A single lysine stands out at this site on the stress-response A/B barrel domain-containing protein from Hemiselmis: it is the only charged residue on a largely nonpolar surface of helices and loops. The binder is a nanobody.

Target: MPVKHIVLFKFKADAGDDKISAVKDGLLALKPSLPGILDMSFGATFMHDRAQGYTHALVVDLKDKDALTEYAGNADHVAVITNHIKPNLDAPPLAMDYEF

Starting nanobody: QVQLVESGGGLVQAGGSLRLACIASGRTDSLGSMAWFRQAPGKEREFVAAISLSLGVTYYGESVKGRFTISRDNAKNTVYLQMNRLKPEDTAVYFCAASWFDYSRPMKPEDADFWGQGTQVTVSS

Folding the sequences together gives this model.
Amino acid sequence: MPVKHIVLFKFKADAGDDKISAVKDGLLALKPSLPGILDMSFGATFMHDRAQGYTHALVVDLKDKDALTEYAGNADHVAVITNHIKPNLDAPPLAMDYEF
Amino acid sequence: QVQLVESGGGLVQAGGSLRLACIASGRTDSLGSMAWFRQAPGKEREFVAAISLSLGVTYYGESVKGRFTISRDNAKNTVYLQMNRLKPEDTAVYFCAASWFDYSRPMKPEDADFWGQGTQVTVSS
């Protein structure tokens, strides 16, 4: 069963566009290196009123639950978290996962 | 906004057992992983065990594999460390750690977003 992995981020108001672009570029670069990733997208919300302060979303389509585990522990993915995501976060991310 | 409180430490003879508990309070629904570390006097903080809170996968340091078991109580936001066949070299302050992210690997100290104050475990010869 393929998996949809959804993460919502609250980035700091003063996080520059270059810092957010580094998050996007780092995450999207994982797709060629991890064959369990079927598709990825990352973007800023254009609808703020109902976003509850979340600013960006990541959506990852994965081959199955095992691919999700490999994605979570991948060294390049963890490096993006440590170097680009965590320093710019204003709150813990919100994550949801479902099979489709 | 997460507090971690360890309990269950104490003095035990070699070959004995102890069970440590780490109770997380606050915004615990934001946690992705929890871990135990230990620090003996004059030594660096050492990874002991970690658990992914979403996937339930566990990781152990080489010196404790087969002797220690990390587990969790889903209802209480509590993580346990069952320590069996204790040796004098297990003597240390044991720290609970937690992270916003689920790392499917042993936790590094820099991964931790929250730390407990630690609980002393002393194993006598």

All structures and outcomes here are computed predictions, and real binding may differ. Numbering is sequential along each chain rather than following an antibody scheme.

At the start, that lysine, target Lys86, meets the nanobody's CDR3 loop at Phe101, Tyr103, Asp111 and Asp113. Every change below is in the nanobody, and each variant is built on and compared with the best design so far.

## Variant 1

Problem: Arg105 in CDR3 grazes target Val78. What does Arg105→Ile do?

Solution: Predicted binding is about the same, so arginine stays. Isoleucine rests on target Gly73, and new hydrogen bonds elsewhere, to target Thr82 and Lys86, bring no net gain.

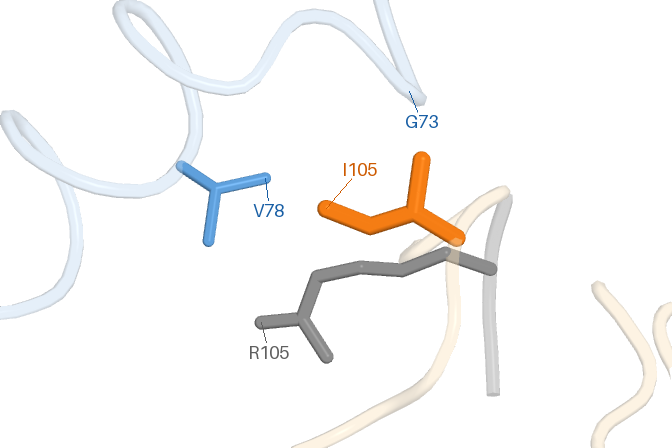
Arg105→Ile near target Gly73 and Val78, with the old side chain gray, the new orange and target residues blue. Throughout, dashed lines are the polar contacts of just the one model drawn; the text counts only contacts that most of the models share.

## Variant 2

Problem: Leu55 in CDR2 lies against target Thr69. How does the polar change Leu55→Asn fare?

Solution: It makes little predicted difference and is dropped. Asparagine finds no lasting contact, suggesting that leucine's contact with Thr69 contributes little here.

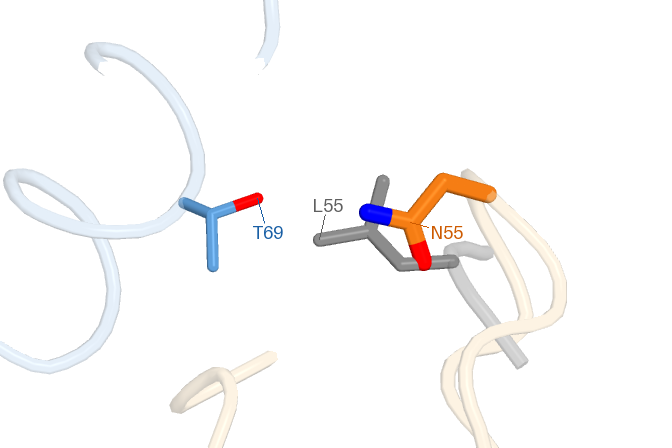
Leu55→Asn beside target Thr69.

## Variant 3

Problem: Ser30 in CDR1 touches target Pro92. Does Ser30→Thr matter?

Solution: The variant is predicted to bind more tightly, and Thr30 is kept. Threonine meets the same proline, its extra methyl group perhaps fitting the nonpolar ring more snugly.

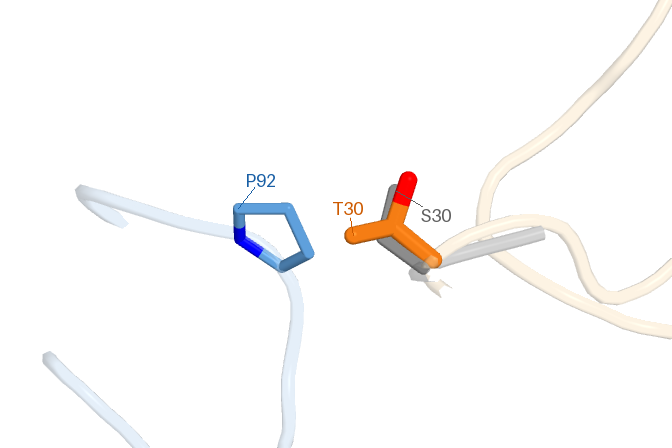
Ser30→Thr beside target Pro92.

## Variant 4

Problem: Ser104 in CDR3 now sits against target Gly73. What follows from Ser104→Asp?

Solution: This design is predicted to bind worse, so serine remains. Aspartate still touches Gly73, but holding a charge so near the target's backbone may be costly.

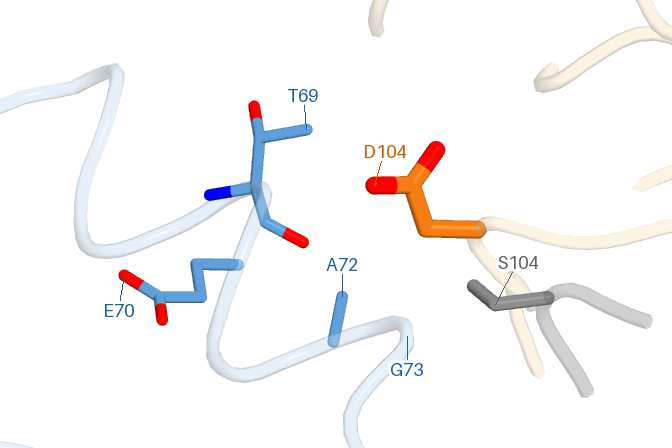
Ser104→Asp with target Thr69, Glu70, Ala72 and Gly73.

## Variant 5

Problem: Phe101 in CDR3 nestles among target Ile81, Ile85, Lys86, Leu89 and Pro93. What happens with Phe101→Val?

Solution: The nanobody is predicted to bind more weakly, and phenylalanine stays. The variant cannot be placed reliably on the target; valine is probably too short to fill this hydrophobic pocket.

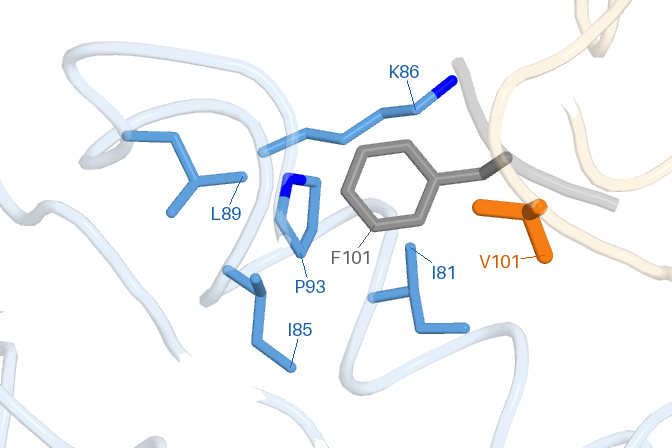
Phe101→Val with target Ile81, Ile85, Lys86, Leu89 and Pro93.

## Variant 6

Problem: Thr30 touches target Pro92, and Phe101 occupies the pocket. What about Thr30→Ser + Phe101→Arg?

Solution: Predicted to bind far worse, the pair is discarded. No dependable binding arrangement emerges. Burying arginine's charge is a likely cost, but the earlier threonine gain is also undone, so the blame cannot be apportioned.

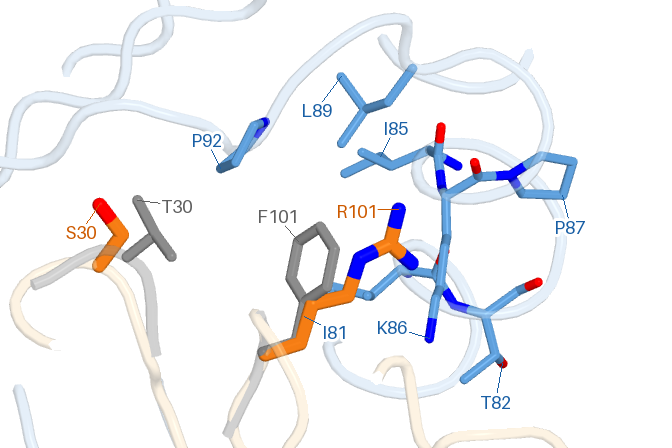
Thr30→Ser + Phe101→Arg, overlaid on the earlier design's pose, with target residues including Ile81, Lys86, Leu89 and Pro92.

## Variant 7

Problem: Neither Pro106 nor Met107 in CDR3 consistently touches the target. What does Pro106→Glu + Met107→Leu do?

Solution: The result is predicted to bind better, and both changes carry forward. The new residues also lack lasting target contacts, so contacts explain neither the gain nor which change supplies it.

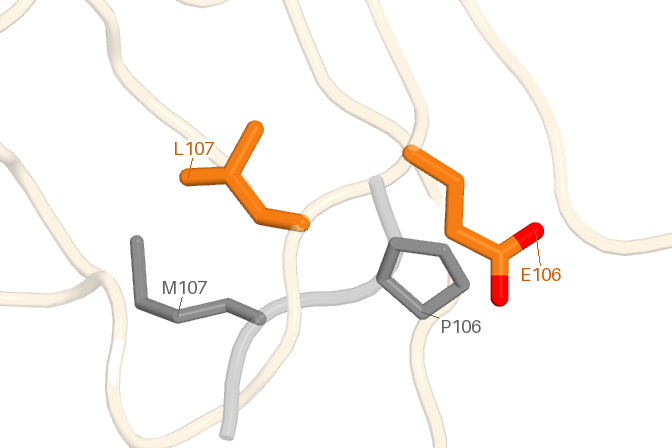
Pro106→Glu + Met107→Leu, with no target residue near enough to show.

## Variant 8

Problem: Phe101 still sits in its nonpolar pocket. How does Phe101→Trp compare?

Solution: With tryptophan, the design is predicted to bind more weakly, so phenylalanine is retained. The larger ring keeps the same neighbours and adds target Phe9, but may crowd the pocket.

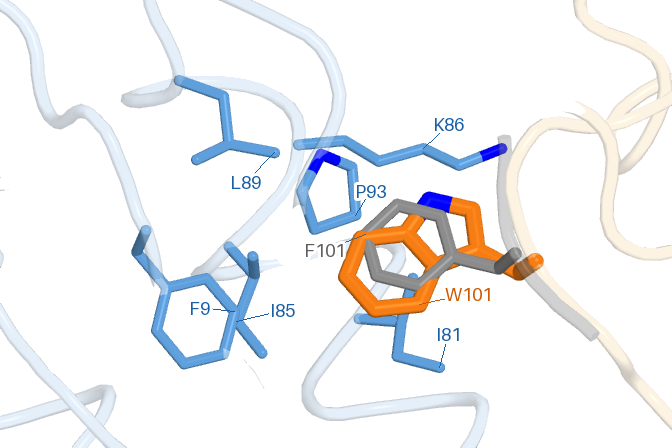
Phe101→Trp with target Phe9, Ile81, Ile85, Lys86, Leu89 and Pro93.

## Variant 9

Problem: Thr30 rests on target Pro92. What does Thr30→Ser do alone?

Solution: The reverted design is predicted to bind worse, and threonine stays. Serine still reaches Pro92, again suggesting that the methyl group improves the fit.

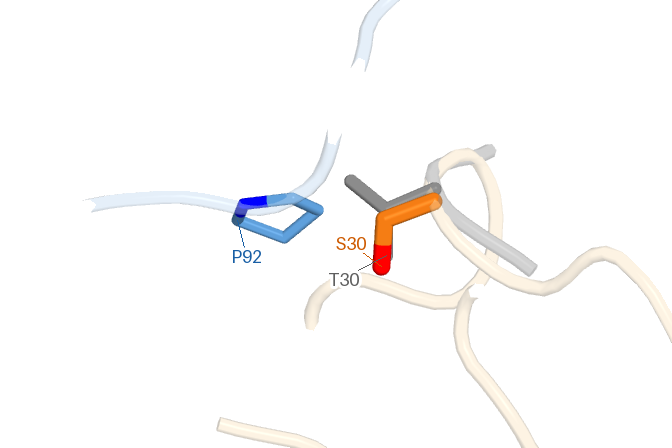
Thr30→Ser beside target Pro92.

## Variant 10

Problem: Ser99 in CDR3 brushes target Lys86. What comes of Ser99→His?

Solution: Predicted binding holds level, and the change is dropped. Histidine makes no stable contact. Nanobody Tyr103 loses its hydrogen bond to Lys86 while Arg105 gains one to target Gly73, possibly an even trade.

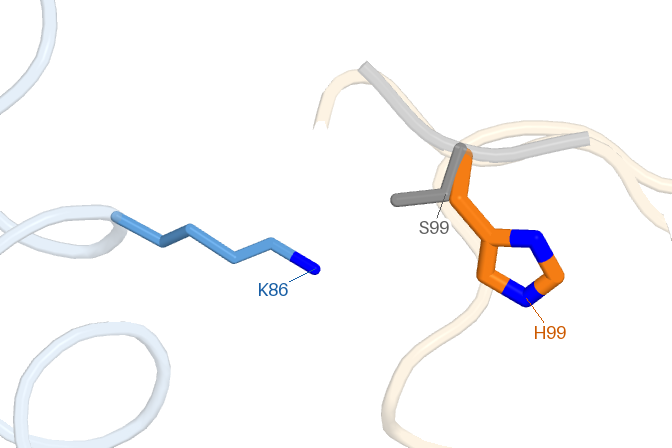
Ser99→His near target Lys86.

## Variant 11

Problem: Tyr59 in CDR2 only just reaches target Thr69. Does Tyr59→Trp alter anything?

Solution: Modelled binding is essentially unchanged, so tyrosine remains. Tryptophan has no regular partner on the target, which suggests a peripheral position.

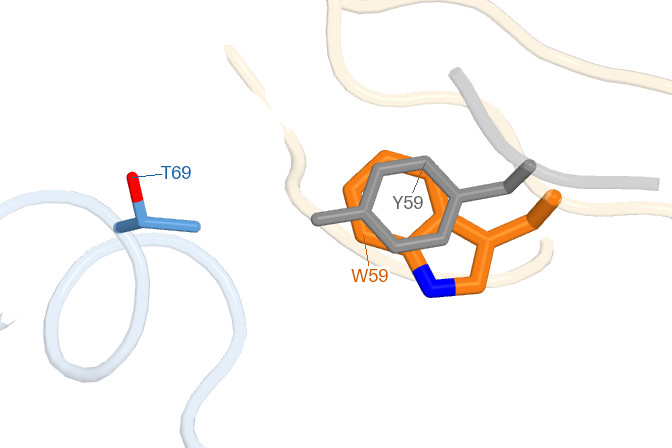
Tyr59→Trp near target Thr69.

## Variant 12

Problem: Tyr103 touches target Val78 and hydrogen-bonds to Lys86, while Arg105 lies against target Gly73 and Val78. How does Tyr103→Phe + Arg105→Ser fare?

Solution: The pair is predicted to bind about equally well and is not adopted. Phenylalanine loses the hydrogen bond but adds target Ile81, and serine keeps only Gly73. New contacts from nanobody Glu110 and Asp111 to target Thr82 may offset the losses.

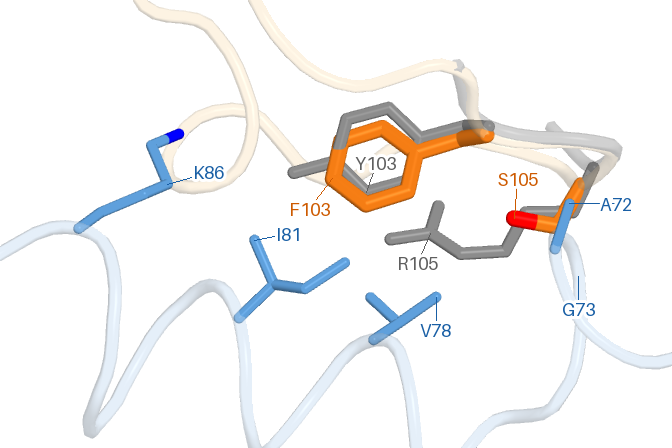
Tyr103→Phe + Arg105→Ser with target Ala72, Gly73, Val78, Ile81 and Lys86.

## Variant 13

Problem: Asp102 in CDR3 skims target Ala72. What is the effect of Asp102→Glu?

Solution: This variant is predicted to bind more tightly and becomes the best design so far. Glutamate also just skims Ala72, but nanobody Ser104 gains hydrogen bonds to the backbone of target Thr69 and Ala72, while nanobody Leu55 leaves Thr69. The benefit may come indirectly, through how the loop settles.

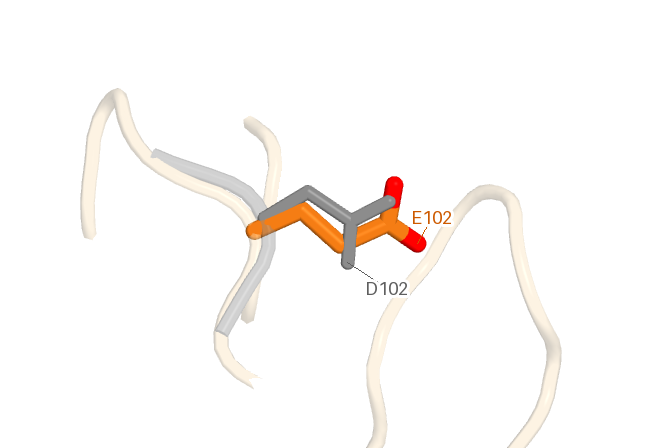
Asp102→Glu, with no target residue within drawing range.

## Variant 14

Problem: Tyr103 now has just target Val78 as a steady partner. What does Tyr103→Phe do by itself?

Solution: The design is predicted to bind worse, so tyrosine stays. Phenylalanine keeps Val78 and adds target Ile81, leaving the loss unexplained by contacts. The hydroxyl's value may depend on its surroundings, since removing it alongside Arg105→Ser, before Glu102 was present, was neutral.

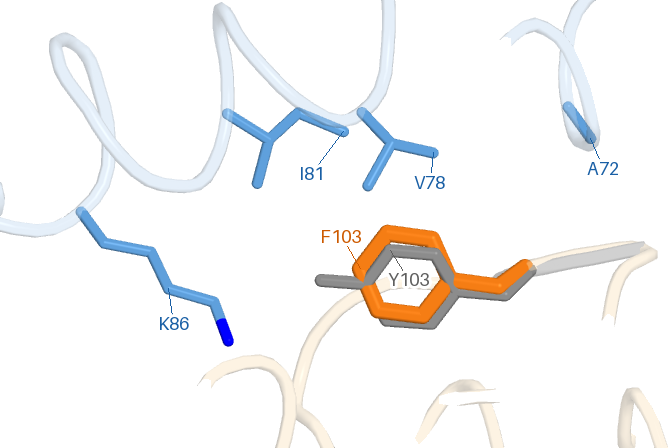
Tyr103→Phe with target Ala72, Val78, Ile81 and Lys86.

## Variant 15

Problem: With Tyr103 still against target Val78, what does Tyr103→Val do?

Solution: The variant is predicted to bind far more weakly and is set aside. Valine touches Val78, but nanobody Ser104 loses its hold on target Thr69, even as nanobody Arg105 gains contacts. The aromatic ring may help position the loop.

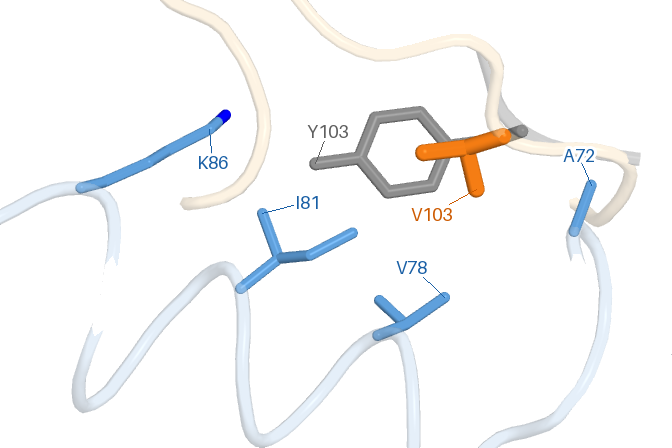
Tyr103→Val with target Ala72, Val78, Ile81 and Lys86.

## Variant 16

Problem: Thr30 meets target Pro92, and Val57 in CDR2 grazes target Thr69. What follows from Thr30→Met + Val57→Tyr?

Solution: This combination is predicted to bind far worse, and neither change is kept. Methionine adds target Leu94 and tyrosine settles against Thr69, so lost contacts are not the explanation. Either larger side chain might strain the fit.

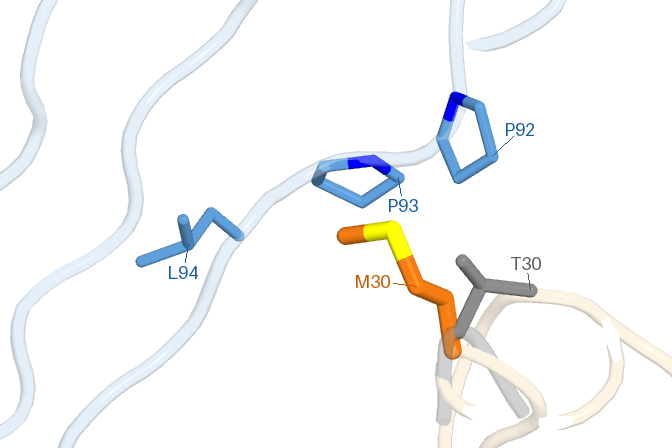
Thr30→Met with target Pro92, Pro93 and Leu94.

## Variant 17

Problem: Leu55 now leans on target Leu68. How does Leu55→Lys fare?

Solution: With lysine, the nanobody is predicted to bind much more weakly, so leucine remains. Lysine scarcely reaches target Leu68 and Thr69, and nanobody Ser104 loses its backbone hydrogen bond with target Ala72. Since asparagine was tolerated in an earlier design, charge or length may matter more than polarity.

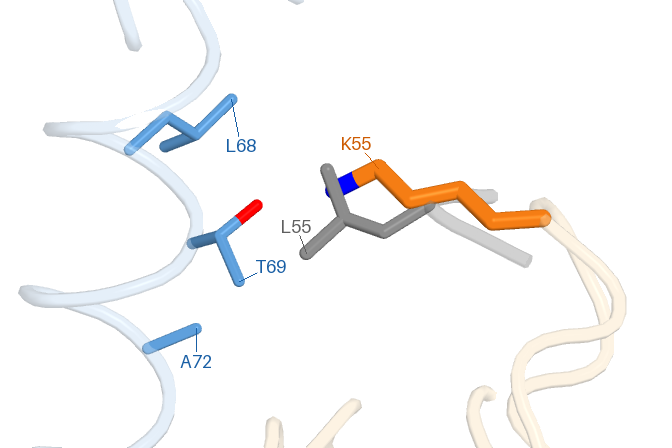
Leu55→Lys with target Leu68, Thr69 and Ala72.

## Variant 18

Problem: Thr30 remains against target Pro92. What happens with Thr30→Asn?

Solution: The design is predicted to bind worse, and threonine is retained. Asparagine keeps Pro92 and hydrogen-bonds to the backbone of target Pro93, which apparently cannot replace threonine's compact, branched fit.

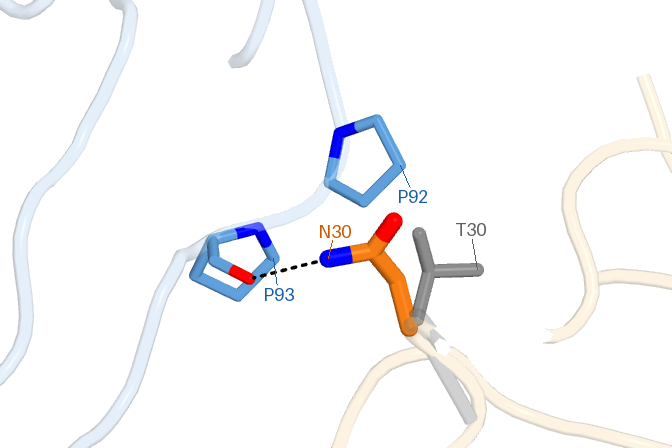
Thr30→Asn beside target Pro92 and Pro93.

## Variant 19

Problem: Trp100 in CDR3 covers target Leu89, Ala91, Pro92 and Pro93. What does Trp100→Leu do?

Solution: Predicted binding hardly moves, and tryptophan stays. Leucine touches only Pro92, suggesting that much of the ring's wider coverage is dispensable.

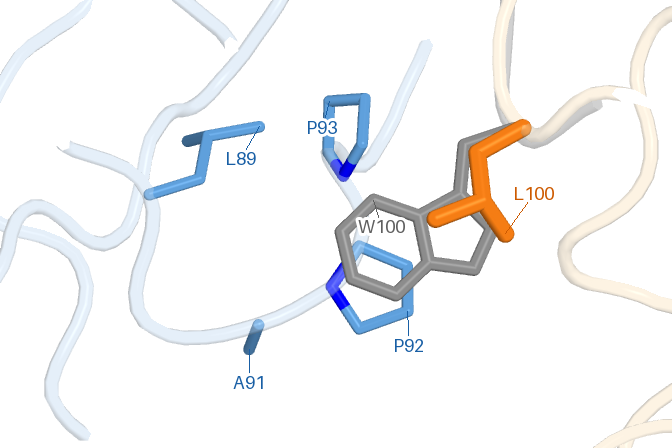
Trp100→Leu with target Leu89, Ala91, Pro92 and Pro93.

## What the target wants

The best design overall carries Ser30→Thr + Asp102→Glu + Pro106→Glu + Met107→Leu. It is predicted to bind far better than the start, with a confidently modelled interface.

Final nanobody: QVQLVESGGGLVQAGGSLRLACIASGRTDTLGSMAWFRQAPGKEREFVAAISLSLGVTYYGESVKGRFTISRDNAKNTVYLQMNRLKPEDTAVYFCAASWFEYSRELKPEDADFWGQGTQVTVSS

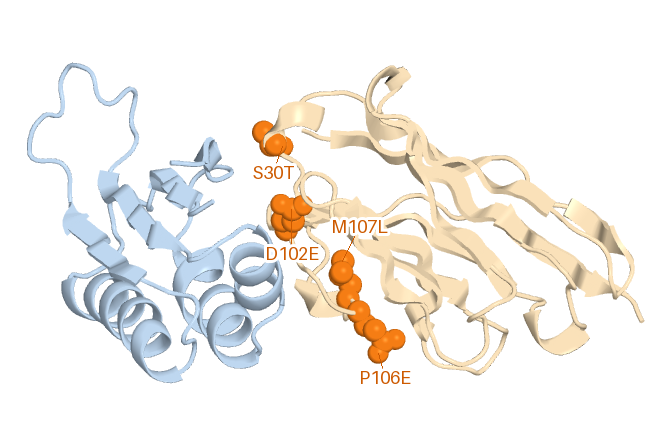
The final complex, with the target pale blue, the nanobody pale orange and side chains that differ from the start as orange spheres.

The predictions favor an interface carried by CDR3. Phe101 suits the pocket formed by target Ile81, Ile85, Lys86, Leu89 and Pro93. Tyr103 is preferred against target Val78, and small, neutral Ser104 hydrogen-bonds to the target's helical backbone. Nanobody Asp111 and Asp113 hold target Lys86 through a backbone hydrogen bond and a salt bridge, though neither is varied here. Glu102 and the Glu106 and Leu107 pair appear to help indirectly.

Outside CDR3, the predictions favor compact Thr30 against target Pro92 and an uncharged residue at nanobody position 55. They disfavor shrinking or enlarging Phe101, removing the ring at 103, and placing aspartate at 104 or lysine at 55. A side chain that fits appears to count for more than one that reaches extra neighbours.